Mutational analysis of a nanobody against a Rhabditophanes fatty-acid-binding domain

The target is a protein with a lipocalin/cytosolic fatty-acid-binding domain from the nematode Rhabditophanes sp. KR3021, and the binder is a 118-residue nanobody. Every structure and outcome described here is computed rather than measured.

Target sequence: MEAFEGSWVNPEIVNFEEYMKACGVSYVVRKLAANMKDKAIFVLYDAKRGKFTSESTFKNQSNEFILDEECVIETADGRKFYATFTFENGVLVERQRPFKDGGIPSTVWREVKGNKLIITLEAAGVKAIRTYTKQQ

Starting nanobody: QVQLVESGGGLVQAGGSLRLSCAASGSISSIDIMGWYRQAPGKERELVAAIDIDEGGTYYADSVKGRFTISRDNAKNTVYLQMNSLKPEDTAVYYCAAFNLSKGKIYWGQGTQVTVSS

Co-folded model of the target and the binder:
Amino acid sequence: MEAFEGSWVNPEIVNFEEYMKACGVSYVVRKLAANMKDKAIFVLYDAKRGKFTSESTFKNQSNEFILDEECVIETADGRKFYATFTFENGVLVERQRPFKDGGIPSTVWREVKGNKLIITLEAAGVKAIRTYTKQQ
Amino acid sequence: QVQLVESGGGLVQAGGSLRLSCAASGSISSIDIMGWYRQAPGKERELVAAIDIDEGGTYYADSVKGRFTISRDNAKNTVYLQMNSLKPEDTAVYYCAAFNLSKGKIYWGQGTQVTVSS
Repeated sequence: MEAFEGSWVNPEIVNFEEYMKACGVSYVVRKLAANMKDKAIFVLYDAKRGKFTSESTFKNQSNEFILDEECVIETADGRKFYATFTFENGVLVERQRPFKDGGIPSTVWREVKGNKLIITLEAAGVKAIRTYTKQQ
Repeated sequence: QVQLVESGGGLVQAGGSLRLSCAASGSISSIDIMGWYRQAPGKERELVAAIDIDEGGTYYADSVKGRFTISRDNAKNTVYLQMNSLKPEDTAVYYCAAFNLSKGKIYWGQGTQVTVSS
């Protein structure tokens, strides 16, 4: 997971508004989040524990995790999930299950390739991609 | 250029109400969304409420749902934030914001202080 450490900027965004719509995110929030690019920040405390932060003029949000231990996360739009993070073959996989029955589960894959951080998000059969560049 | 002028802040007792106004002027035809942010001392700025100018869709932060109402007056290019059942934790500087989504640009007002006493 050391490759994730640092700041990541200028995301190229594909289909994220449709992913958020599939998750039940409101129209105004989808428009703001789709058009307000963030800085993604990863801090790794040790081999199992980390924090990821999204900073933007829309909202700043931080979540901490421990690999293989279910935790509570909150998205920038205020949705809460029980999330389990696993790390296998260089990919950090976040599996989100909703707090409430009838909520929409989601999976997030994070992978570093060179100076790119590739984040793939999927919910209800809708996939989105956010590709960041390492801030030097 | 877009200019935003806030008004209506002040001191109010807990449980009371205030109405904030934000009048927009200048090149306002390109503004897609207007909203209100707040920043309490020592805290990060947070989006409180927003409204789509054309379609009227709204957003509210969970901490204000059911207490705050955002609305607009098309004739005056003005948005309002009706704040009811105010709590001491609502104490902050409230900033009007206007979003030009196609340019990724945000215009900010100077802010208006809201203080809720216990």

The site comprises the target's helical residues Tyr27, Val28, Val29, Lys31, Leu32 and Asn35, loop residues Ser26, Met36, Lys37, Thr57 and Phe58, and strand residue Asn60. Numbering is sequential along each chain and follows no antibody scheme.

In the starting model, the nanobody's CDR1 and CDR2 lie against the target's Tyr27, Val28, Val29 and Leu32, while CDR3 covers Lys31, Leu32, Asn35, Met36 and Thr57. In the framework, Leu47 rests on the target's Phe58, and Tyr37 and Glu44 form hydrogen bonds to its Thr57 backbone and Asn60, respectively. Each trial mutates the current lead, initially this design, and is compared with it.

Trial 1 changes Glu55 to Met in CDR2, where the glutamate only grazes the target's Tyr27. The mutation is predicted to be neutral and is not kept. Methionine packs against the tyrosine, but this extra contact evidently brings no net gain.

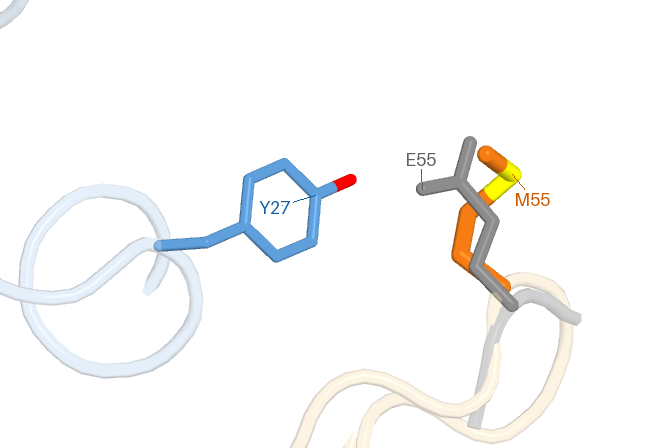
Glu55 to Met beside the target's Tyr27, with the old side chain gray, the new one orange and target residues blue. Each close-up shows one of several predicted models, with close polar atoms joined by dashes; the discussion ignores those that don't recur across predictions.

Trial 2 combines Phe99 to Asp with Leu101 to Ile in CDR3. The phenylalanine contacts the target's Leu32 and Met36, and the leucine its Lys31 and Asn35. The modelled interface deteriorates sharply. Asp99 retains only Leu32 and Ile101 only Lys31, although the nanobody's Ile33 now also reaches Lys31. Placing a carboxylate against a hydrophobic patch is a likely cost, but the two mutations cannot be separated.

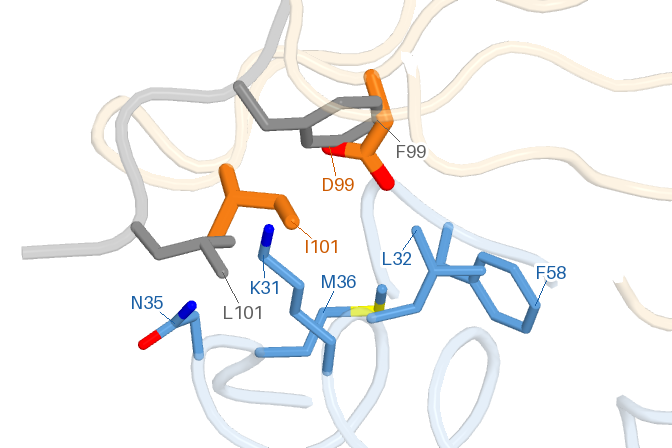
Phe99 to Asp and Leu101 to Ile, with the target's Lys31, Leu32, Asn35, Met36 and Phe58.

Trial 3 introduces Gly57 to Tyr in CDR2 and Gly104 to Glu in CDR3. The glycines lie at the margins of the target's Val28 and Met36, respectively. Predicted affinity rises, and this variant becomes the current lead. Tyr57 packs on the target's Tyr27, Glu104 brushes Asn35, Met36 and Lys37, and the nanobody's Asp52 gains a salt bridge to Lys31. Added aromatic packing and an acid near a lysine are both plausible contributors.

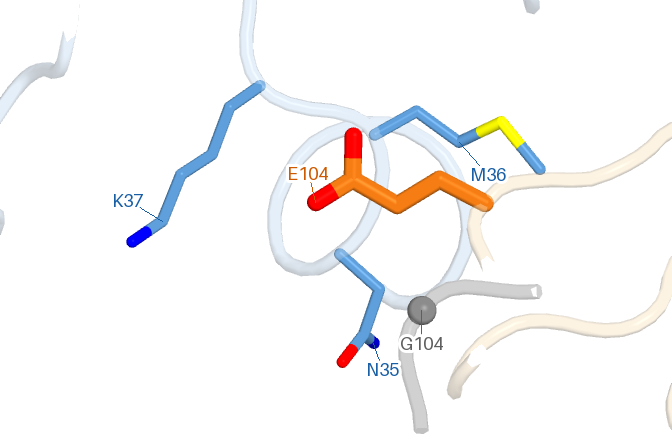
Gly104 to Glu near the target's Asn35, Met36 and Lys37.

Trial 4 pairs Tyr57 to Arg, at the new contact with the target's Tyr27, with Asn100 to Lys, at a CDR3 position that has no stable contact. The pair is expected to reduce affinity. Arg57 still lies against Tyr27 and Lys100 remains unengaged, so the contacts offer little explanation. Added positive charge may be unfavorable near the target's lysines.

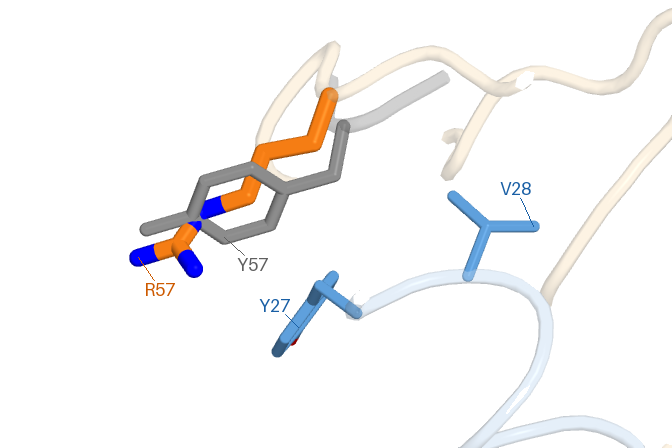
Tyr57 to Arg with the target's Tyr27 and Val28.

Trial 5 tests Tyr59 to Phe and Glu104 to Asp. The CDR2 tyrosine covers the target's Val28 and Val29, while the glutamate lightly touches Asn35, Met36 and Lys37. Together the mutations are predicted to be deleterious. Phe59 keeps both valines, Asp104 skims only Lys37, and the nanobody's Leu101 trades Asn35 for Leu32. Either the shorter acid or the missing hydroxyl could be responsible.

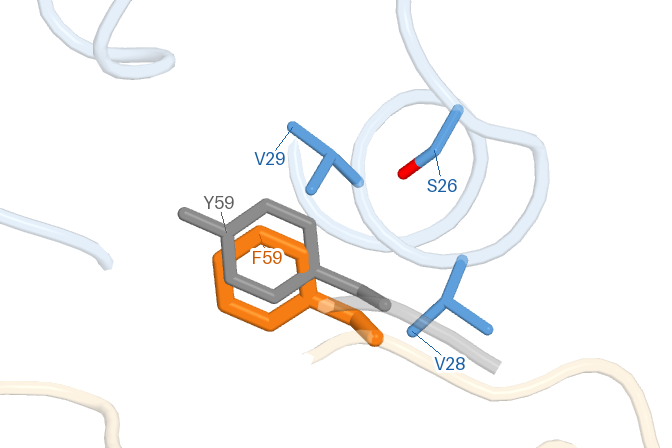
Tyr59 to Phe with the target's Ser26, Val28 and Val29.

Trial 6 shortens Ile106 to Val in CDR3, where the isoleucine meets the target's Met36 and Thr57. The modelled interface improves, making this the current lead. Val106 touches only Thr57, and the salt bridge between the nanobody's Asp52 and Lys31 disappears. However, the nanobody's Leu101 now reaches Met36 and its Glu104 packs on Lys37, suggesting that the smaller side chain lets CDR3 settle more closely.

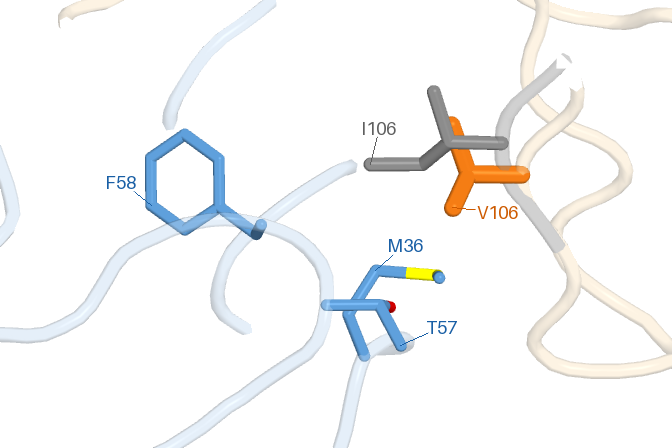
Ile106 to Val with the target's Met36, Thr57 and Phe58.

Trial 7 changes Ile33 to Trp at the CDR1 position resting on the target's Val28 and Leu32. Predicted affinity falls steeply, and the complex can no longer be modelled reliably. The indole is probably too bulky for the space against the helix.

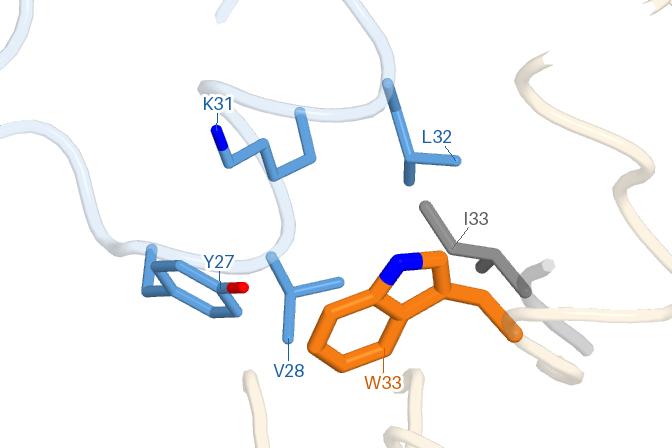
Ile33 to Trp with the target's Tyr27, Val28, Lys31 and Leu32.

In trial 8 the mutation is Glu104 to Gln, which removes the charge from the side chain lying against the target's Lys37. It is predicted to be deleterious. Gln104 turns to Asn35, packing on it and hydrogen-bonding to its backbone, while the nanobody's Leu101 loses Asn35 and Met36 and gains Leu32. The negative charge probably holds position 104 toward Lys37, and aspartate in trial 5 may have lacked the reach to do so as well.

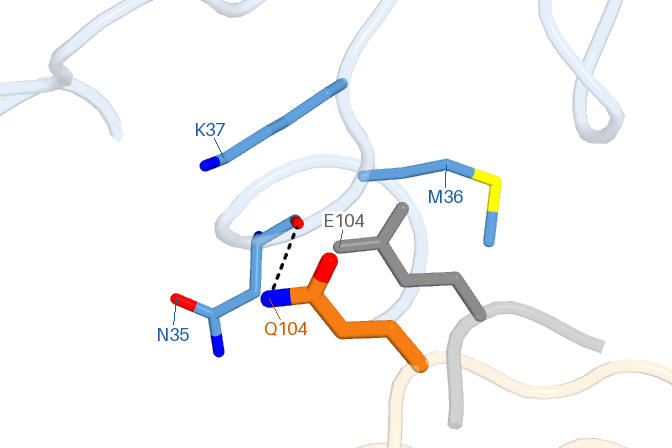
Glu104 to Gln with the target's Asn35, Met36 and Lys37.

Trial 9 makes two substitutions, Asp52 to Pro and Leu101 to Pro. The CDR2 aspartate abuts the target's Tyr27, and the leucine spans Lys31, Asn35 and Met36. A large loss of affinity is predicted, with no dependable binding orientation. Proline restricts the backbone and removes its amide hydrogen, so either loop could be distorted.

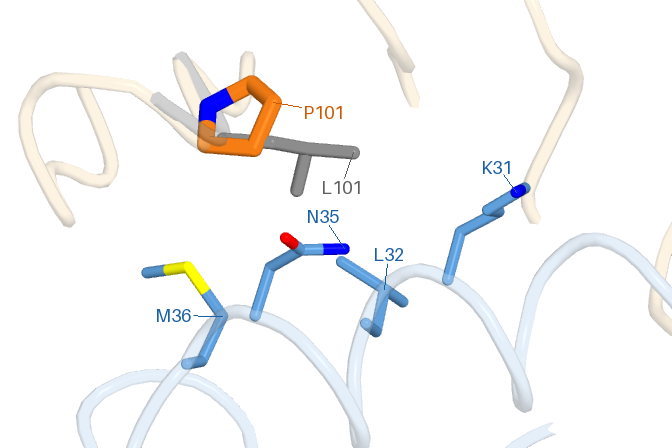
Leu101 to Pro, overlaid on the earlier design's pose, with the target's Lys31, Leu32, Asn35 and Met36.

Trial 10 applies Asp52 to Ala and Val106 to Ala, trimming side chains that touch the target's Tyr27 and Thr57, respectively. The combination is expected to enhance affinity and is carried forward as the current lead. Both alanines preserve those contacts, and the nanobody's Glu55 now packs on Tyr27 and hydrogen-bonds to it. Removing the aspartate may let the tyrosine nestle into CDR2, while Ala106 continues the trend of trial 6, but neither effect is isolated.

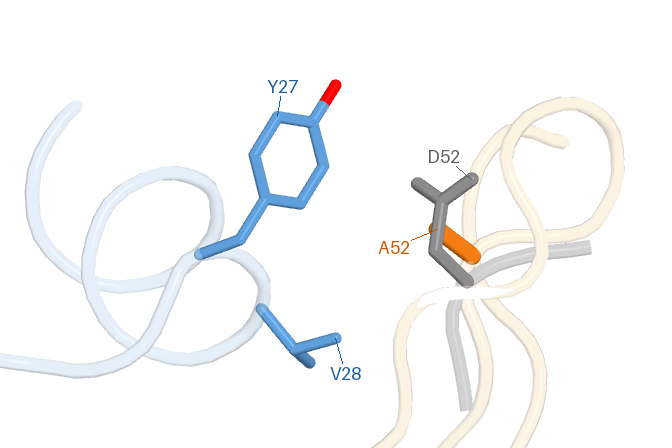
Asp52 to Ala with the target's Tyr27 and Val28.

Trial 11 alters CDR2 through Ala52 to Gly and Tyr59 to Arg. The alanine contacts the target's Tyr27, and the tyrosine its Val28 and Val29. The pair is predicted to be strongly deleterious, leaving the nanobody's placement uncertain. Glycine gives up a packing methyl group and may loosen the loop, and arginine is probably a poor cover for two valines.

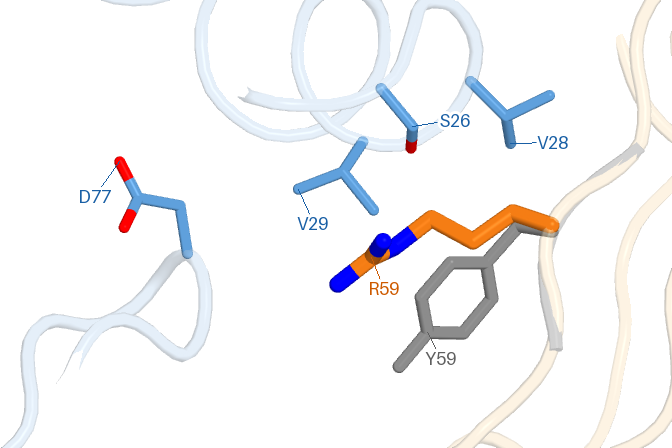
Tyr59 to Arg, overlaid on the earlier design's pose, with the target's Ser26, Val28, Val29 and Asp77.

Trial 12 combines Glu55 to Leu with Leu101 to Phe. The glutamate packs on and hydrogen-bonds to the target's Tyr27, while the leucine lies across Lys31, Asn35 and Met36. Predicted affinity drops greatly, and no credible arrangement of the complex emerges. Leu55 cannot make that side-chain hydrogen bond, and a rigid ring at 101 may crowd the helix.

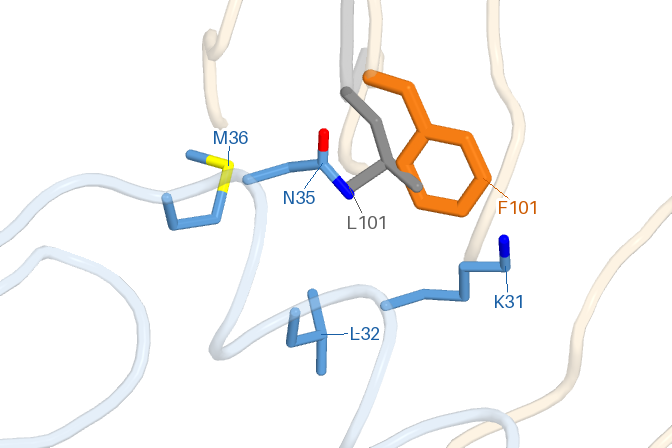
Leu101 to Phe, overlaid on the earlier design's pose, with the target's Lys31, Leu32, Asn35 and Met36.

Trial 13 examines Tyr59 to Trp, over the target's Val28 and Val29, together with Phe99 to Leu, over its Leu32 and Met36. The modelled interface deteriorates severely. Trp59 retains both valines, whereas Leu99 loses Met36 and scarcely reaches Leu32. As in trial 2, losing the ring at 99 uncovers Met36, a likely cause, although the larger tryptophan may contribute.

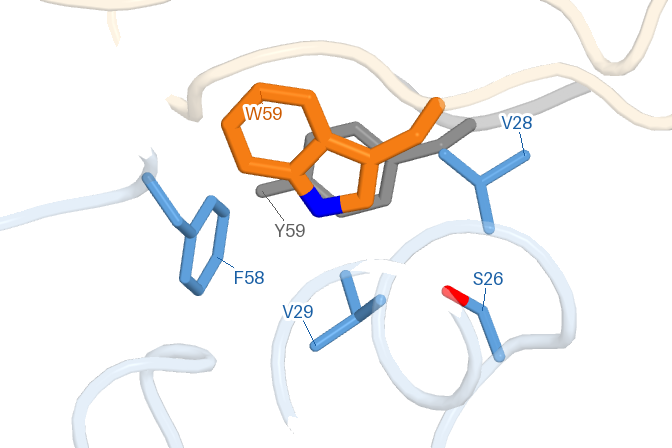
Tyr59 to Trp with the target's Ser26, Val28, Val29 and Phe58.

Trial 14 introduces Ile33 to Met and Tyr57 to Lys. The isoleucine sits on the target's Val28 and Leu32, and the tyrosine on its Tyr27. These changes are expected to reduce affinity greatly. Met33 keeps both partners and adds Lys31, Lys57 still meets Tyr27, and the nanobody's Glu44 packs on Asn60. The contacts do not account for the decline, though two flexible side chains may fit less snugly than those they replace.

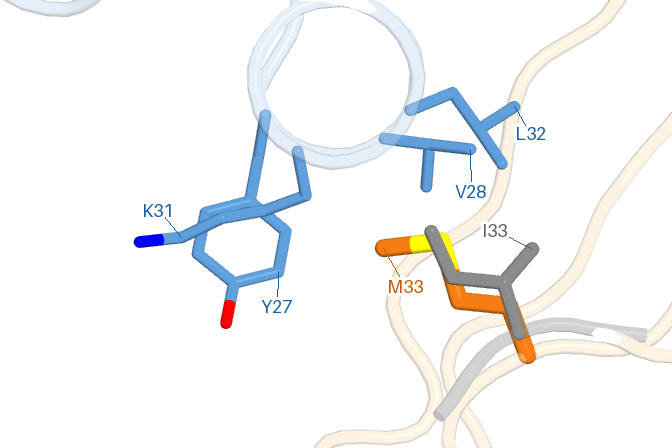
Ile33 to Met with the target's Tyr27, Val28, Lys31 and Leu32.

Trial 15 pairs Thr58 to His with Leu101 to Asp. The CDR2 threonine makes only glancing contact with the target's Val28, and the leucine packs on Lys31, Asn35 and Met36. Predicted affinity falls sharply, and the model settles on no trustworthy pose. A short, charged aspartate probably cannot replace the leucine's nonpolar packing, even near a lysine, but the histidine may also play a part.

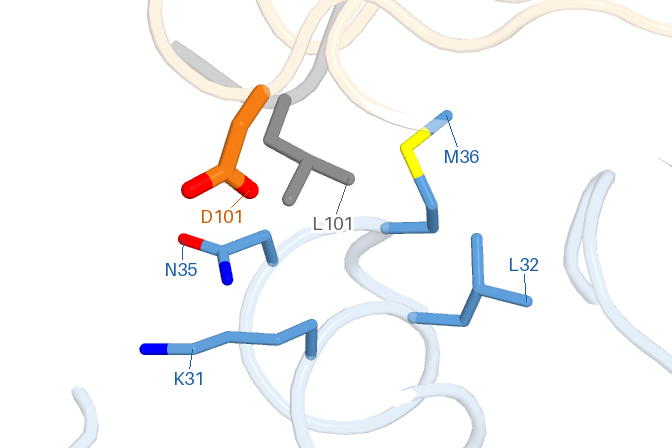
Leu101 to Asp, overlaid on the earlier design's pose, with the target's Lys31, Leu32, Asn35 and Met36.

The best design overall comes from trial 10 and carries Asp52 to Ala, Gly57 to Tyr, Gly104 to Glu and Ile106 to Ala. It is predicted to bind far better than the starting nanobody, and its interface is modelled with confidence. Its Glu104 forms a salt bridge with the target's Lys37, and its Tyr37 now hydrogen-bonds to the backbone of the target's Phe58.

Final nanobody: QVQLVESGGGLVQAGGSLRLSCAASGSISSIDIMGWYRQAPGKERELVAAIAIDEGYTYYADSVKGRFTISRDNAKNTVYLQMNSLKPEDTAVYYCAAFNLSKEKAYWGQGTQVTVSS

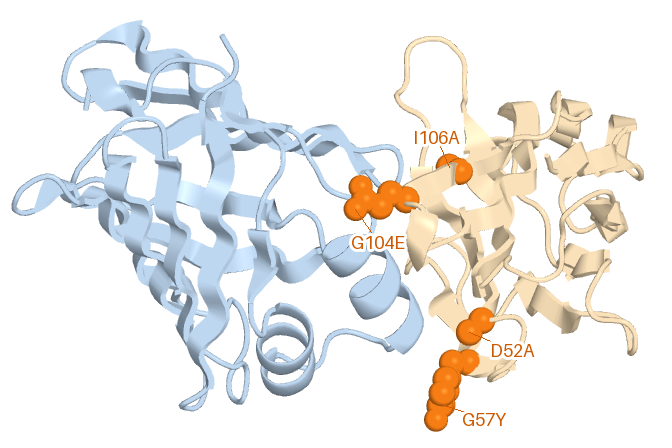
The final complex, with the target pale blue, the nanobody pale orange and side chains that differ from the start as orange spheres.

For this target, the predictions favor a closely fitted hydrophobic core on the binder: Ile33 against the target's Val28 and Leu32, Tyr59 over Val28 and Val29, Phe99 on Leu32 and Met36, and Leu101 across Lys31, Asn35 and Met36. Around the target's Tyr27, they favor a small Ala52, a hydrogen-bonding Glu55 and an aromatic Tyr57. In CDR3, they favor a long acidic side chain at 104 for the target's Lys37 and a small one at 106 against its Thr57. They disfavor tryptophan at 33 and loss of the charge at 104. On the weaker evidence of paired mutations, they also argue against basic residues at 57 and 59, proline at 52 or 101, and replacing Tyr59, Phe99 or Leu101, even with similar side chains.